# A minibinder against the ribonuclease P protein

An arginine stands out from a helix of our target, the protein component of ribonuclease P from Pseudomonadota, and faces a row of binder glutamates. Nearby lie a nonpolar patch and more positive side chains.

Target sequence: MQVTKLKKRREYLSFGMNCTKLVLPSMIILLKETEVEGNVAVGYTASKKVGNAVCRNFAKRRMKAVFDEVVKGNDSFELPKHQGYMMNWIARPYILKRDYSKMVRETQKALTDFFKSAGDV

Starting binder: SAEADFEIVYALSDIMLEELEEGGSFSYSDINHYMSMIEKGMKVVKGTPHEGDLKELLDKIKVQKALQ

All structures and binding outcomes here are computed, not measured.

That arginine is the target's Arg9, and the patch includes its Leu13, Phe15 and Met17. The binder lays its first helix across this site. Each round makes one binder mutation in the template, the best design so far.

## The binder's first and third helices

Problem: Is Leu12Thr, in the first helix, likely to make the binder stickier?

Solution: No, likely unchanged. Leucine rests against the target's Phe15, whereas the smaller threonine only grazes its Leu13. The binder's Ala11 also loses the target's Ile90. These losses appear affordable, and the template stays.

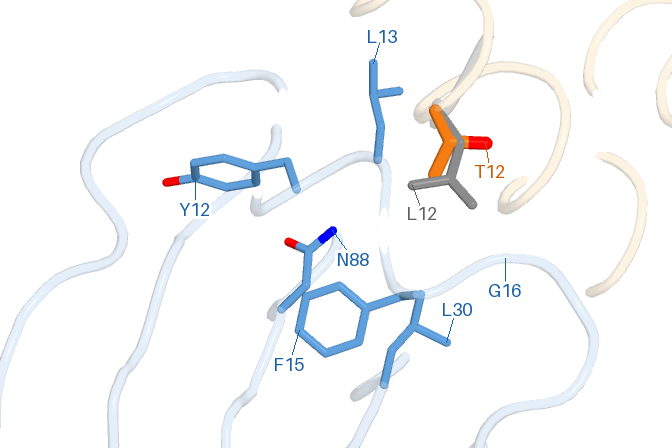
Leu12Thr near the target's Leu13 and Phe15, with the old side chain gray, the new one orange and target residues blue. The close-ups each come from a single predicted structure, whose polar contacts are dashed; the text goes by what most predictions agree on, which may be fewer bonds.

Problem: If Asp14Glu went into the first helix, would the complex be more or less stable?

Solution: More stable, by prediction. Aspartate forms a salt bridge with the target's Lys48. The longer glutamate instead lies against the target's Ser47 and Lys48 and hydrogen-bonds to that lysine's backbone, while the binder's Ala11 loses the target's Ile90. The gain may owe as much to removing aspartate as to the new contacts. Glu14 enters the template.

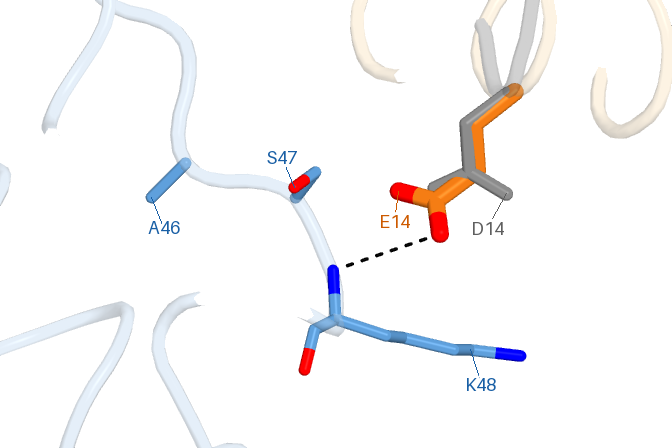
Asp14Glu beside the target's Ala46, Ser47 and Lys48.

Problem: Suppose someone swapped in Lys55Gln, in the third helix. Would that be an upgrade?

Solution: No, a predicted wash. Neither side chain keeps in touch with the target, so removing this charge probably matters little.

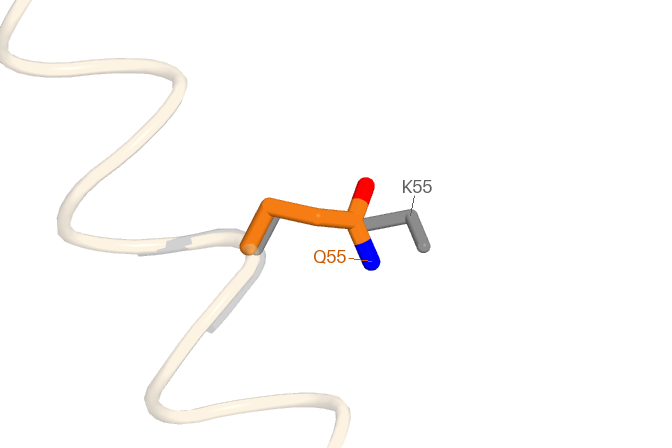
Lys55Gln, with no target residue close enough to draw.

Problem: Does Ile15Met, in the first helix, improve binding?

Solution: No, predicted binding is neither better nor worse. Isoleucine nestles among the target's Arg9, Tyr12, Leu13 and Thr45. Flexible methionine lets go of Thr45 but keeps the rest, which seems sufficient.

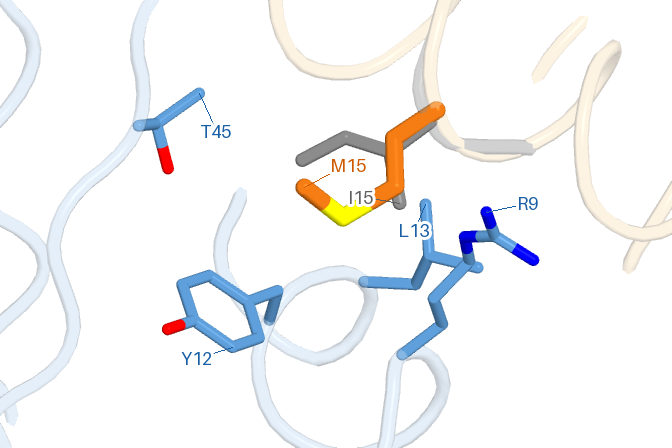
Ile15Met among the target's Arg9, Tyr12, Leu13 and Thr45.

## Facing the target's Arg9, Arg10 and Leu13

Problem: Is Asp30Leu, in the second helix, likely to make the binder stickier?

Solution: Yes, likely stickier. Aspartate has no lasting partner, while leucine brushes the target's Arg10, Leu13 and Met17. Neighbors rearrange too. The binder's Asp5, Ile8 and Val9 release the target's Met17, and Ile8 meets the target's Lys21. The binder's His33 now touches that methionine and hydrogen-bonds to the target's Gly16 backbone.

A nonpolar side chain plausibly suits this greasy patch better than a charge that prefers water. Leu30 joins Glu14 in the template.

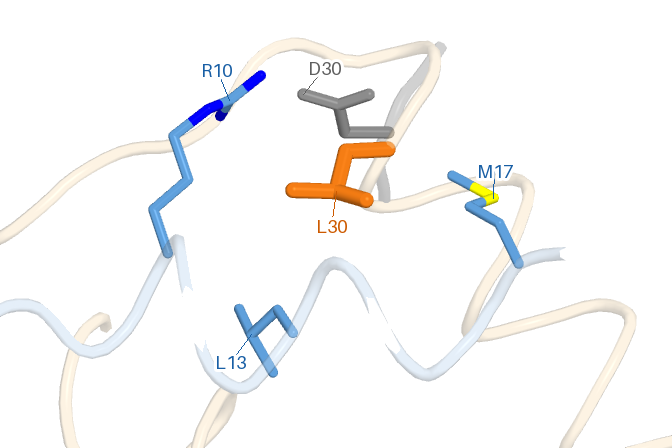
Asp30Leu near the target's Arg10, Leu13 and Met17.

Problem: With Phe26Leu in the loop after the first helix, would the complex be more or less stable?

Solution: About equally stable in the model. Both side chains lean on the target's Arg10 and Leu13, so the ring seems optional. The binder's Ser25 gains a backbone hydrogen bond to that arginine, and its Leu30 settles against that leucine, without evident benefit.

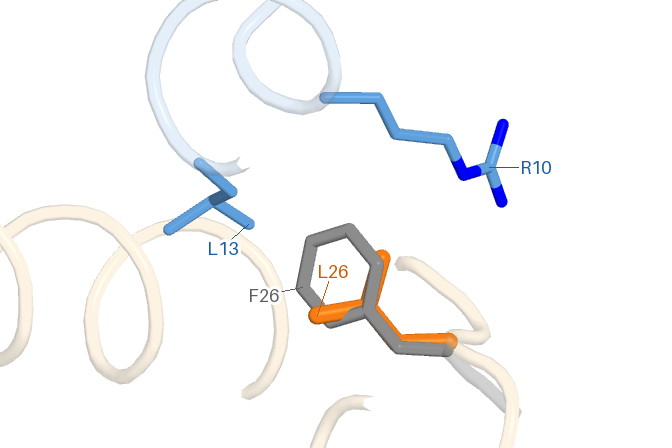
Phe26Leu beside the target's Arg10 and Leu13.

Problem: Would swapping in Glu22Trp, late in the first helix, be an upgrade?

Solution: No, computationally more of a wash. Tryptophan finds no partner, and the target's Arg9 loses its salt bridges to the binder's Glu18, Glu19 and Glu22. The binder's Phe26 also leaves the target's Arg10, while its Leu30 closes on the target's Leu13. Exposed salt bridges compete with water, which may explain why they seem expendable.

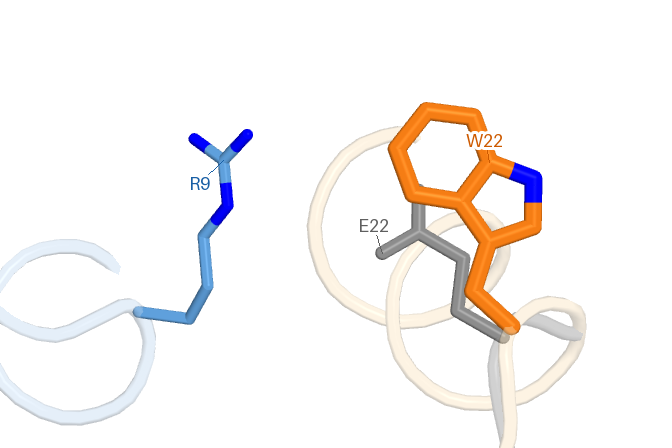
Glu22Trp near the target's Arg9.

Problem: Does Leu30Ile represent an improvement in binding?

Solution: No, it is predicted to bind about as well. Isoleucine trades leucine's light touches for firmer contact with the target's Met17. Nonpolar character may count for more than branching.

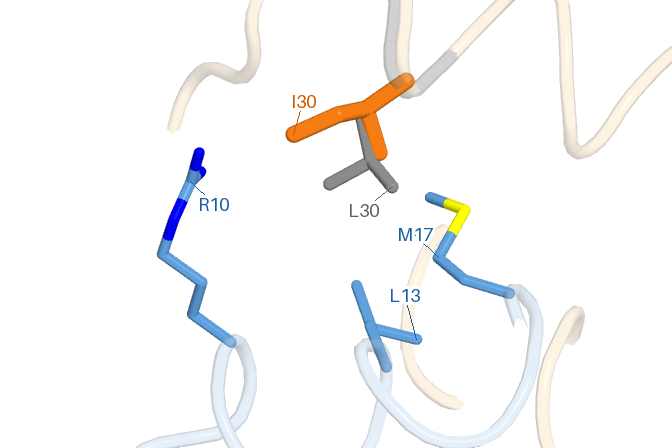
Leu30Ile near the target's Arg10, Leu13 and Met17.

Problem: Is Glu19Tyr, in the first helix, likely to make the binder stickier?

Solution: No, likely unchanged. Tyrosine still lies against the target's Arg9 but cannot form glutamate's salt bridge, and the bridge from the binder's Glu18 goes too. Again, charge pairing here looks optional.

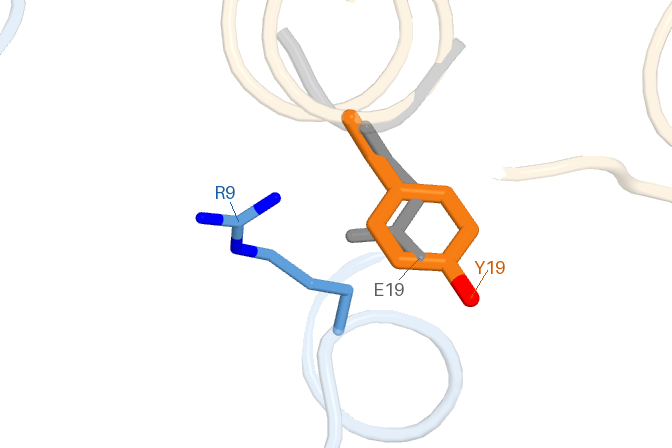
Glu19Tyr beside the target's Arg9.

## The middle of the first helix

Problem: If Glu14Thr went in, would the complex be more or less stable?

Solution: About equally stable, by calculation. Threonine gives up glutamate's hold on the target's Ser47 and Lys48, while the binder's Glu7 picks up the target's Ile28. Contacts at position 14 therefore do not explain why glutamate outdoes aspartate. The template keeps Glu14.

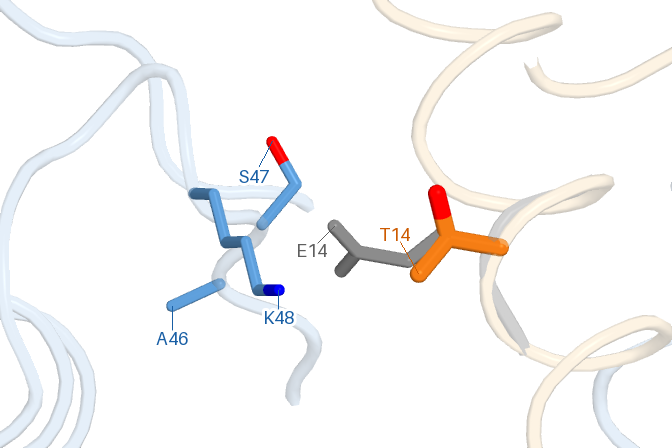
Glu14Thr near the target's Ala46, Ser47 and Lys48.

Problem: Suppose we swap in Ile15Leu. Is that an upgrade?

Solution: No, the expected result is a wash. Leucine keeps the target's Arg9, Tyr12 and Thr45 but misses its Leu13. This niche apparently accepts several nonpolar shapes.

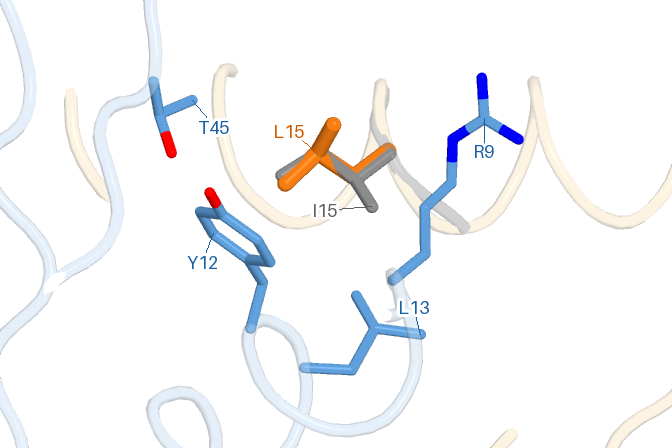
Ile15Leu among the target's Arg9, Tyr12, Leu13 and Thr45.

## The loop and second helix

Problem: Does Tyr28Asp, in the second helix, improve binding?

Solution: No, modelled binding is neither better nor worse. Neither residue engages the target, so even this sharp change in chemistry probably goes unfelt.

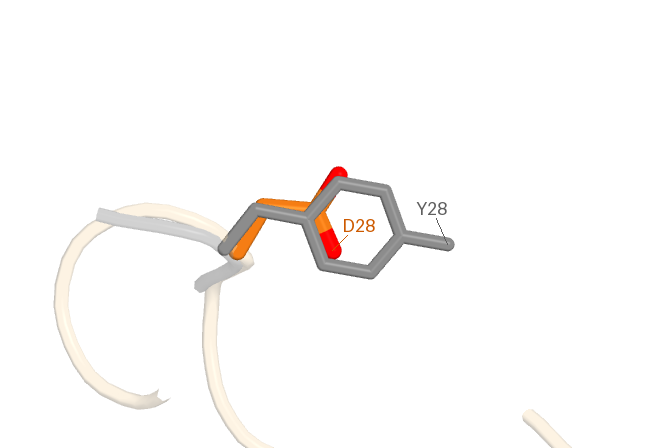
Tyr28Asp, with no target residue near enough to show.

Problem: Is Phe26Met likely to make the binder stickier?

Solution: No, likely much the same. Methionine drops the ring's contact with the target's Arg10. Like phenylalanine and leucine, it covers the target's Leu13, which may be this position's main job.

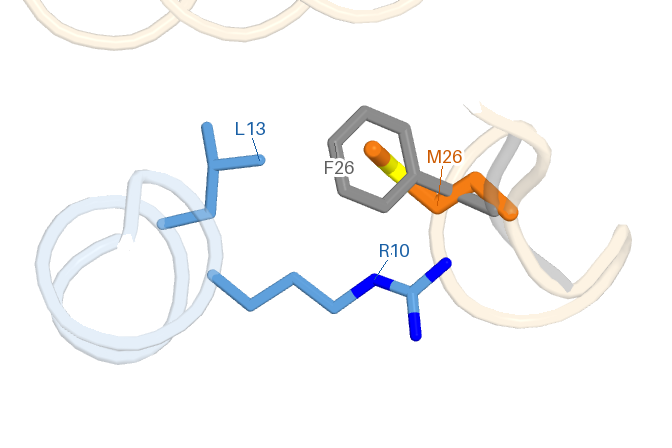
Phe26Met beside the target's Arg10 and Leu13.

Problem: Would His33Gln, in the second helix, leave the complex more or less stable?

Solution: About equally stable, the prediction says. Glutamine loses histidine's hydrogen bond to the target's Gly16 and its contact with the target's Met17. The binder's Tyr34 also leaves that glycine, and its Ile8 leaves the target's Lys21. However, the binder's Asp5, Ile8 and Val9 return to the methionine, perhaps compensating.

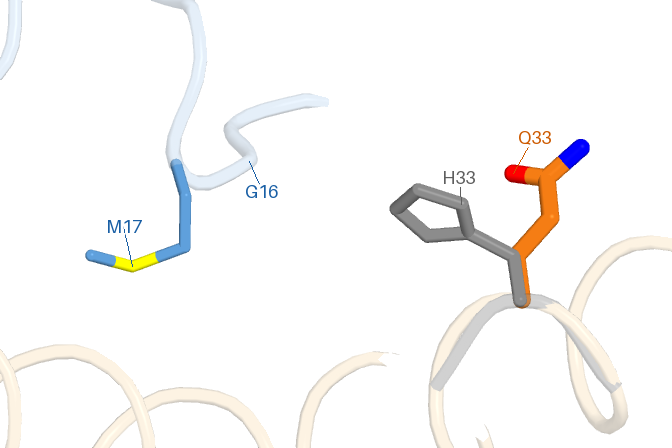
His33Gln near the target's Gly16 and Met17.

Problem: Suppose someone tried Leu30Phe. Would that be an upgrade?

Solution: No, another predicted wash. The larger ring presses on the target's Leu13 and Met17, which leucine only skims. With leucine, isoleucine and phenylalanine level, the earlier gain probably comes from exchanging aspartate for something nonpolar.

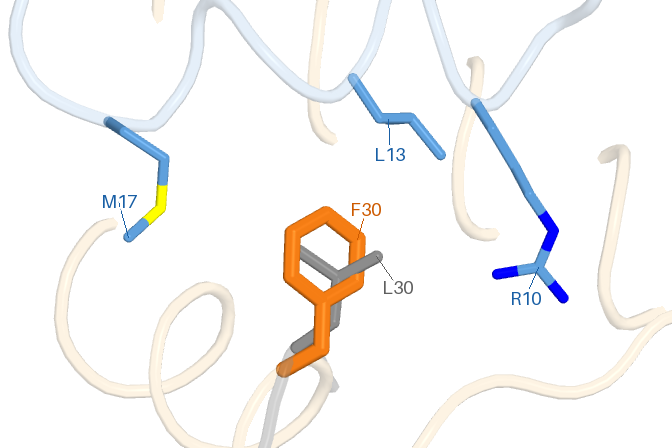
Leu30Phe near the target's Arg10, Leu13 and Met17.

## The ends of the first helix

Problem: Does the Glu22Asp variant improve binding?

Solution: No, computed binding holds level. The shorter acid still pairs with the target's Arg9, though the binder's Glu18 no longer does. This fits the tolerance already seen around that arginine.

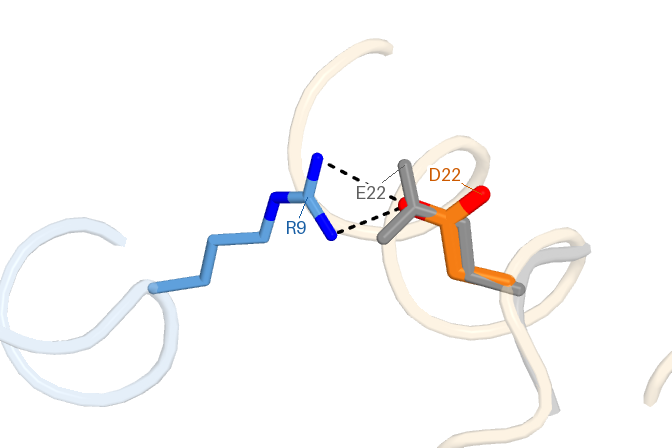
Glu22Asp beside the target's Arg9.

Problem: Is Glu3Ile, near the binder's N-terminus, likely to make it stickier?

Solution: No, likely unchanged. Acidic or nonpolar, this side chain only grazes the target's Arg92, probably too lightly to matter.

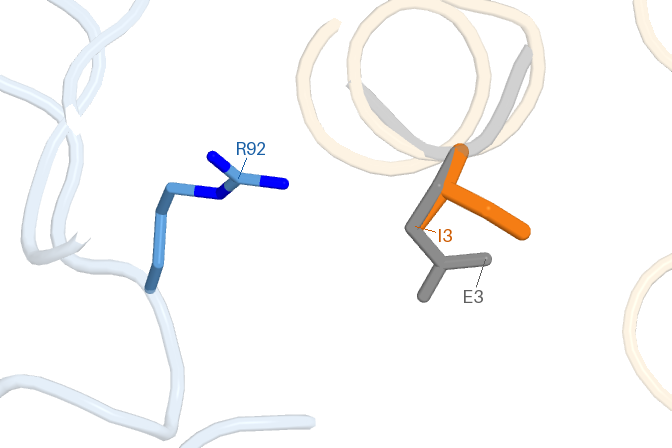
Glu3Ile near the target's Arg92.

## The whole interface

The best design carries Asp14Glu + Asp30Leu. It is predicted to bind far better than the starting binder, and its interface is modelled with confidence.

Final binder: SAEADFEIVYALSEIMLEELEEGGSFSYSLINHYMSMIEKGMKVVKGTPHEGDLKELLDKIKVQKALQ

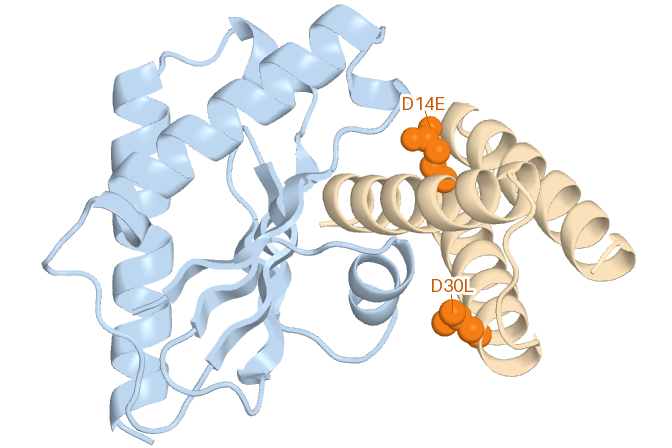
The final complex, with the target pale blue, the binder pale orange and the side chains changed from the start as orange spheres.

What does this target want? The predictions favor nonpolar cover for its Leu13 and Met17, with leucine, isoleucine or phenylalanine at binder position 30. Binder positions 15 and 26 border the same patch and accept several sizeable nonpolar side chains. Near the target's Ser47 and Lys48, binder position 14 does well with glutamate, and about as well with threonine.

Other contacts carry the modelled interface but go untested. The binder's Ile8 sits against the target's Lys21, Ile28 and Leu30, its aromatic Phe6 and Tyr10 meet the target's Lys49, and its Met16 and Tyr34 meet the target's Leu13. The binder's acidic Asp5, Glu7 and Asp53 pair with the target's Lys21, Arg92 and Lys49, respectively.

The predictions favor avoiding aspartate at binder positions 14 and 30. They also caution against choosing by charge alone: although this site is rich in positive residues, even the salt bridges to the target's Arg9 can go with little predicted change in binding.